The target is an archaeal Hsp20/alpha crystallin family protein.

Target sequence: MPENEASASSDSTEIMAKKQGDKSLAEKSQEIWYRVHPRHSFDFDAKAGEFHVVFELPGVPRENITLKVLPTMYDLRARREHTLFTATHYFPYEVDVDQVEAKYEEGLLTIKGAFKDKLADAVNIKLE

Starting antibody Fv, numbered sequentially along each chain: VH: EVQLVESGGGLVQPGGSLRLSCAASGFTFGIYYIHWVRQAPGKGLEWVARILATASITNYADSVKGRFTISADTSKNTAYLQMNSLRAEDTAVYYCARMDIRSFYTPFSYWGQGTLVTVSS VL: DIQMTQSPSSLSASVGDRVTITCRASQDISNLLAWYQQKPGKAPKLLIYSASKLQSGVPSRFSGSGSGTDFTLTISSLQPEDFATYYCQQRYSLPWTFGQGTKVEIK

Predicted starting complex, target first:
Amino acid sequence: MPENEASASSDSTEIMAKKQGDKSLAEKSQEIWYRVHPRHSFDFDAKAGEFHVVFELPGVPRENITLKVLPTMYDLRARREHTLFTATHYFPYEVDVDQVEAKYEEGLLTIKGAFKDKLADAVNIKLE
Amino acid sequence: EVQLVESGGGLVQPGGSLRLSCAASGFTFGIYYIHWVRQAPGKGLEWVARILATASITNYADSVKGRFTISADTSKNTAYLQMNSLRAEDTAVYYCARMDIRSFYTPFSYWGQGTLVTVSS
Amino acid sequence: DIQMTQSPSSLSASVGDRVTITCRASQDISNLLAWYQQKPGKAPKLLIYSASKLQSGVPSRFSGSGSGTDFTLTISSLQPEDFATYYCQQRYSLPWTFGQGTKVEIK
């Protein structure tokens, strides 16, 4: 099972300051000056096979949020003006991507879902 | 420095009510689960309830469902445990606790000092 | 609910002894097991998480092992500050449940 403590910690110190140059107003409005790991919480219930993640994305417009999910991991990118919030985390168990739901309200992104192989659904093997 | 401070414990009669507080400092409250865990005198630990305030998620142990309500006031960085219809078996030191968010597995990394609730005639 | 059973309930040991405490889950909980130390009048302190991972600031004489249903906490050379009660706790499924505790006393 993956642990992403070290990568999450080390990534939070990467703040980029970019020198200004001759660019169009549209290009300047899209420049990223800071890359930030958003605050979040993760929880799961292994028997129920359910999980959720909550991210604080203050001031991020909904249209600037991209969430990509694979069975093993997710990638979150969220832009507030010149700040890019990023998070890439591995799931503790494989996720059923068809059951992932996400909701964004008032700067909070909630991701809910289920794992593919719930132990509650396992078949007991009779020993002979 | 992360700190959790419980208050509101005391002596109460069976059938009575009491409200516990868990004041948090050193972190922003709302995206962390805050848990209540209790310990009867001379006994082991029992998980009671948890809340994730910003998502309005709560869970309760069966032994307290319908009698206890966990809540939070994020502006005061404080969680509450409203305990109604108290019974002698609810007598315990009540701790609040928080998990470490840097690990998906870390259970209770931070604990308060506890507050004693005594339910007695 | 997943029941956690510790053995022994208490033990007496001398400084320098190797101490082993076991915890058995009523069902497979993978490696989702933590160990806590508690001294009288104090809150529990996390020692081990994920069955075998040492919490920051915990001395290396503490170790954990096991997976599935059977778990062990080992203190390789008992020190005076290690006389306490130890609890295991499963983090597999709500409600989070604890073992009944193992008291380690001075012989």

None of these binders has been made or tested, so all structures and binding effects are predictions.

What happens when heavy R50K replaces an arginine that forms a salt bridge with target Asp43? Predicted affinity stays about the same, and the starting design remains the baseline. Lysine keeps the bridge, suggesting that either positive side chain can serve here.

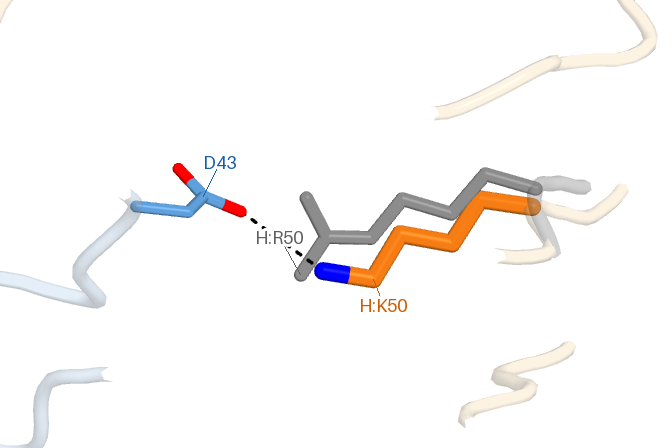
Heavy R50K beside target Asp43, with the old side chain gray, the new one orange and the target blue. These views use one predicted model apiece and draw its polar contacts as dashes; some don't hold up in repeat predictions, and the text doesn't count them.

How do heavy I31L, I101W and S103G fare together? Heavy Ile31 lies against target Arg39, His40 and Glu56, and its backbone hydrogen-bonds to Ser41. Heavy Ile101 grazes target His40, while heavy Ser103 has no steady contact.

This mutant is a better predicted binder and becomes the baseline. In a shifted pose, heavy Leu31 trades target Glu56 for Val54 and Phe55, and heavy Trp101 covers target His40 and Phe42. Burying more nonpolar surface probably helps, though no single mutation can be credited.

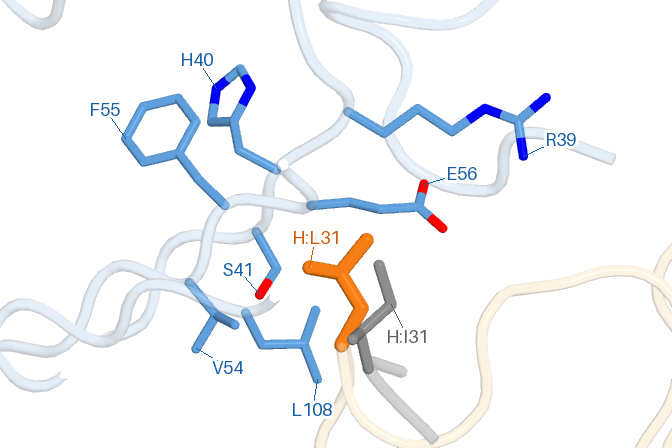
Heavy I31L among target Arg39, His40, Ser41, Val54, Phe55 and Glu56.

What follows from heavy G26S and R98Q with light Y92I? Neither heavy residue steadily touches the target, but light Tyr92 rests on target Ala46, Lys47 and Leu119 and hydrogen-bonds to the backbones of Ala46 and Ala120.

Predicted affinity falls sharply, so the baseline stands. No reliable pose emerges. Losing the tyrosine's ring and hydroxyl may matter, as may altered heavy-chain loop shapes.

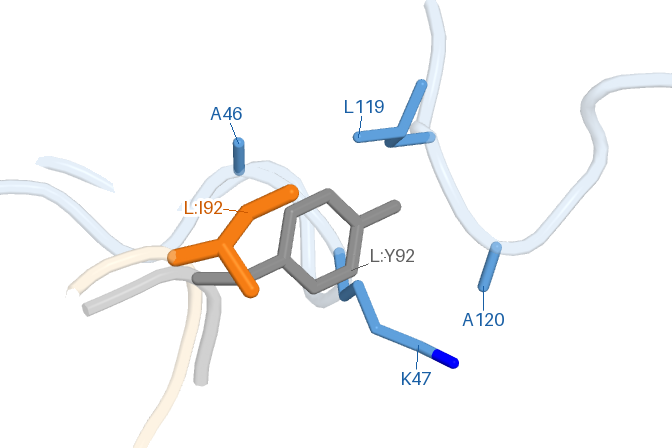
Light Y92I near target Ala46, Lys47, Leu119 and Ala120.

What about heavy G26P, L31A and R50L? Heavy Gly26 has no regular target partner, heavy Leu31 fits against target Arg39, His40, Val54 and Phe55, and heavy Arg50 pairs with target Asp43.

The combination is predicted to destabilize the complex greatly and is dropped. Its pose is uncertain, but alanine offers less packing surface, leucine cannot form a salt bridge, and proline restricts the backbone. Any of these could contribute.

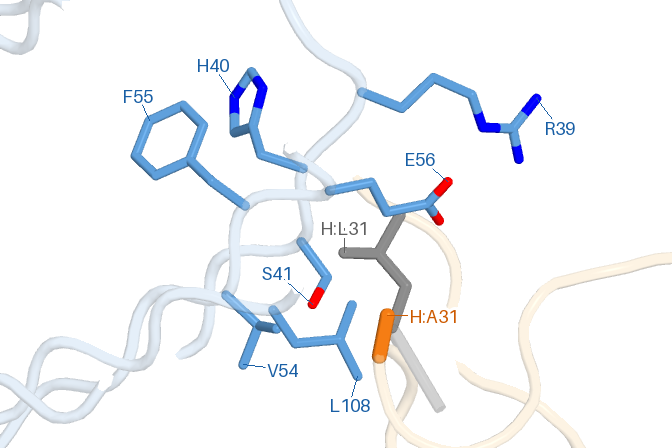
Heavy L31A with target Arg39, His40, Val54 and Phe55.

Does heavy Y105L matter, given that this tyrosine has no steady target contact in the baseline? The mutant is a far poorer predicted binder and is not kept. Leucine makes no steady contact either, so the contacts leave the loss unexplained.

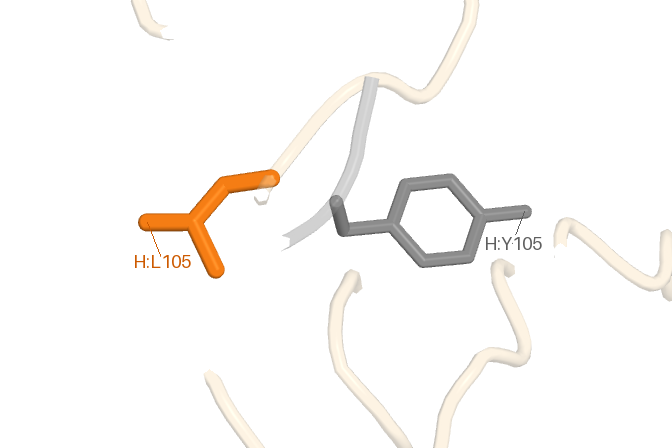
Heavy Y105L, with no target residue close enough to draw.

How does the complex respond to heavy R102K and F104P with light W96Y? Heavy Arg102 lacks a steady partner, heavy Phe104 leans on target Pro92, and light Trp96 brushes target Asp43 and Phe44.

Predicted affinity falls steeply, and the mutations are discarded. The binder cannot be placed with confidence. One possibility is that proline both removes an aromatic contact and distorts heavy CDR3.

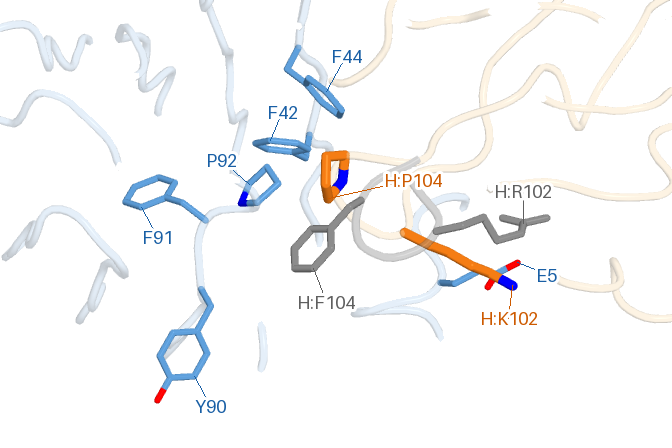
Heavy F104P and R102K, laid onto the baseline pose near target Phe42, Phe44, Tyr90 and Pro92.

What does heavy D100M do, at an aspartate without a consistent target contact? It is predicted to destabilize the complex severely, leaving the baseline unchanged. There is no dependable pose to explain why, though the aspartate may help shape its loop.

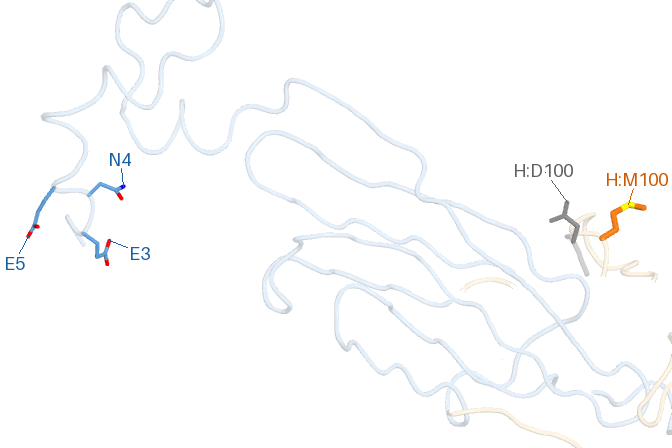
Heavy D100M near target Glu3, Asn4 and Glu5.

What if heavy Y105L comes with heavy R102D and light S30D? None of the three old residues steadily contacts the target.

Predicted affinity rises, and all three mutations enter the baseline. Heavy Leu105 now meets target Asp43 and Phe44, while light Asp30 hydrogen-bonds to target Tyr93. Heavy Asp102 has no steady contact, but light Gln27 and Ser93 gain hydrogen bonds to target Lys47 and Asp45, respectively. Since Y105L alone is strongly unfavorable, its companions apparently either change its surroundings or outweigh its cost.

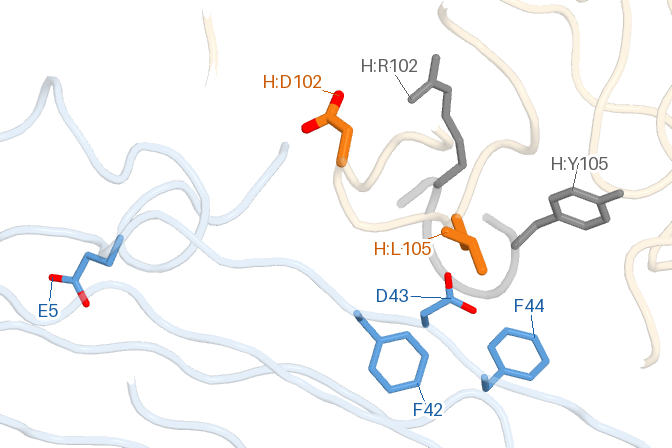
Heavy Y105L and R102D with target Glu5, Phe42, Asp43 and Phe44.

Where does heavy L105D with light D30F and Y92E lead? Heavy Leu105 touches target Asp43 and Phe44, light Asp30 bonds to target Tyr93, and light Tyr92 lies along target Ala46 and Lys47.

The result is a much poorer predicted binder with no trustworthy pose, and it is set aside. A new negative charge near target Asp43 may be repelled, and phenylalanine cannot supply the hydrogen bond to target Tyr93.

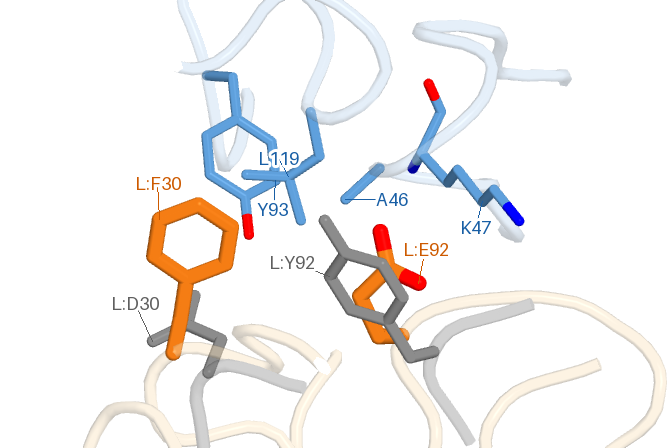
Light Y92E and D30F beside target Ala46, Lys47, Tyr93 and Leu119.

What is the effect of heavy F108H, where the phenylalanine has no steady target partner? It is predicted to stabilize the complex and is carried forward. Histidine has no steady partner either, but heavy Trp101 leaves target His40, reaches Phe44 and forms a backbone-to-backbone hydrogen bond with Phe42. The backbone of heavy Gly103 now bonds to target His40. The benefit seems indirect, perhaps a resettling of heavy CDR3.

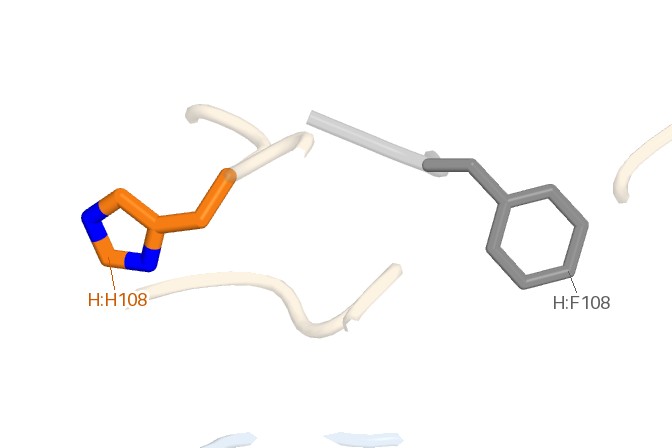
Heavy F108H, with the earlier binder laid onto the mutant's pose and no target residue near enough to draw.

How does heavy G103Y behave with light D30Y and Y92W? These replace the glycine bonded to target His40, the aspartate bonded to target Tyr93, and the tyrosine against target Ala46 and Lys47.

A large fall in predicted affinity leaves the baseline in place. The new rings all find contacts: heavy Tyr103 with target Phe42 and Pro92, and both light residues with target Leu119. However, the bonds to target His40 and Tyr93 vanish, and heavy Trp101 loses target Phe42 and Phe44. The added bulk probably displaces more valuable interactions.

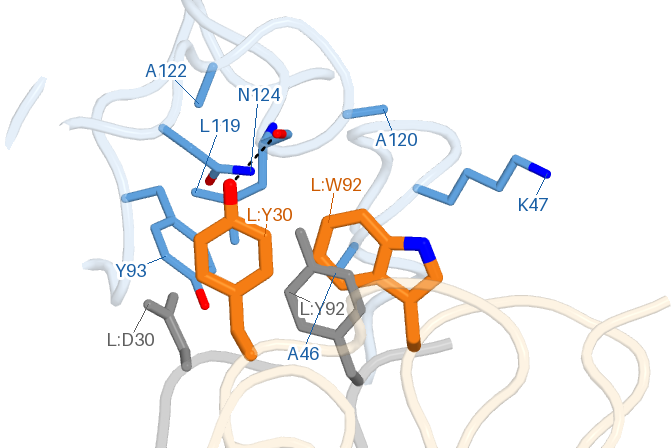
Light Y92W and D30Y near target Ala46, Lys47, Tyr93 and Leu119.

What comes of heavy Y32R with light L32V and Y92I? Heavy Tyr32 touches target Ser41, light Leu32 spans target Phe44 and Tyr93, and light Tyr92 covers target Ala46 and Lys47.

This mutant is a poorer predicted binder and is not adopted. Heavy Arg32 gains a salt bridge to target Asp11 and hydrogen bonds to Ser10 and His40. Yet light Val32 loses target Tyr93 and light Ile92 loses target Lys47, so the new polar contacts may not repay the lost packing.

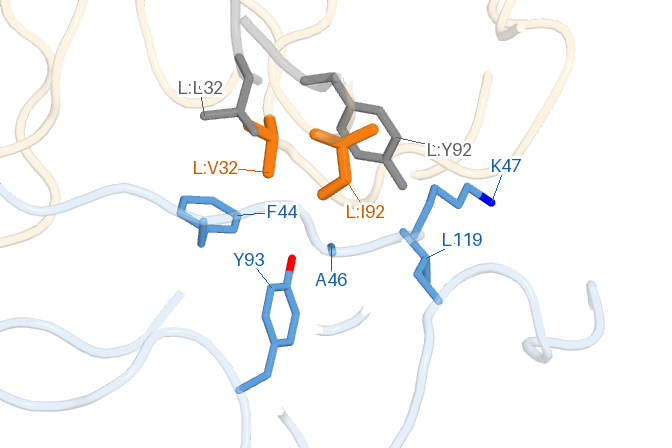
Light Y92I and L32V with target Phe44, Ala46, Lys47, Tyr93 and Leu119.

How do heavy Y32F and F104S fare with light Y92H? Heavy Tyr32 meets target Ser41, heavy Phe104 now sits against target His37 and His89, and light Tyr92 contacts target Ala46 and Lys47.

Predicted affinity falls, and the baseline holds. Heavy Phe32 keeps its contact, but heavy Ser104 only skims target His89, and light His92 no longer packs against target Lys47. The smaller side chains plausibly leave both patches less well covered.

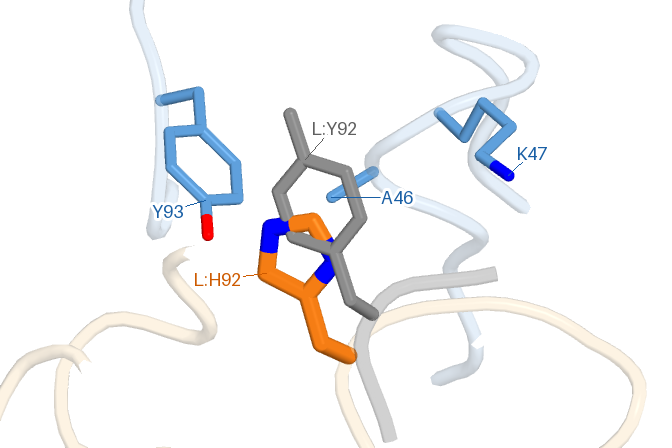
Light Y92H beside target Ala46, Lys47 and Tyr93.

What changes with heavy L31I and Y33F plus light W96Y? Heavy Leu31 contacts target Arg39 through Ser41 and Val54 through Glu56. Heavy Tyr33 rests on target Asp43, and light Trp96 grazes target Asp43 through Asp45.

Predicted affinity is essentially unchanged, so the baseline is retained. Heavy Ile31 loses target Arg39, Ser41 and Phe55 but reaches Leu108. Heavy Phe33 adds target His52, and light Tyr96 hydrogen-bonds to the backbone of target Phe44. Gains and losses appear to cancel.

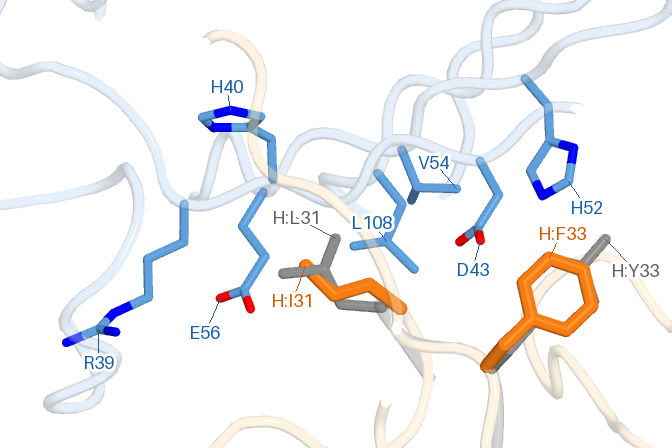
Heavy L31I and Y33F among target Arg39, His40, Asp43, His52, Val54 and Leu108.

The best design, a far better predicted binder than the start, carries heavy I31L, I101W, R102D, S103G, Y105L and F108H with light S30D: VH: EVQLVESGGGLVQPGGSLRLSCAASGFTFGLYYIHWVRQAPGKGLEWVARILATASITNYADSVKGRFTISADTSKNTAYLQMNSLRAEDTAVYYCARMDWDGFLTPHSYWGQGTLVTVSS VL: DIQMTQSPSSLSASVGDRVTITCRASQDIDNLLAWYQQKPGKAPKLLIYSASKLQSGVPSRFSGSGSGTDFTLTISSLQPEDFATYYCQQRYSLPWTFGQGTKVEIK

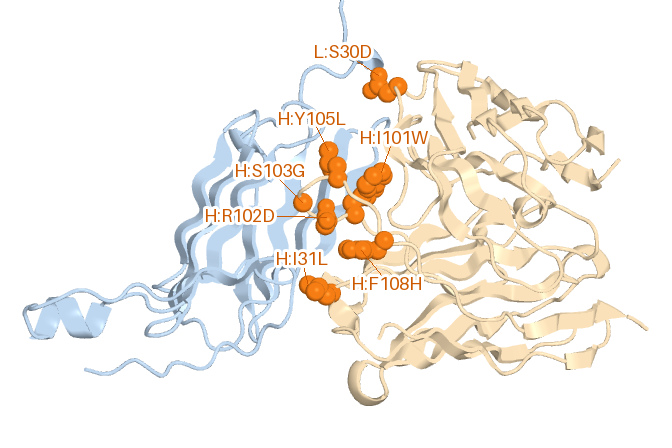
The final complex, with the target pale blue, the binder pale orange and changed side chains as orange spheres.

The predictions favor a binder that follows target residues Arg39 to Lys47 with nonpolar packing and backbone hydrogen bonds. On the heavy chain, that means leucine or isoleucine at 31, a positive charge at 50 for target Asp43, tryptophan at 101 over target Phe42 and Phe44, and a ring at 104. Heavy Asp100, Gly103 and His108 may support the loop's shape. On the light chain, the favored residues are a hydrogen-bonding aspartate at 30 and leucine at 32 beside target Tyr93, with tyrosine at 92 against target Ala46 and Lys47.

Most of these preferences are inferred from combined mutations. With that caution, the predictions argue against replacing light Tyr92, putting a bulky ring at heavy 103, adding loop prolines, or giving up established packing for new contacts elsewhere. Leucine at heavy 105 is favored only in company, so it should not be transferred alone.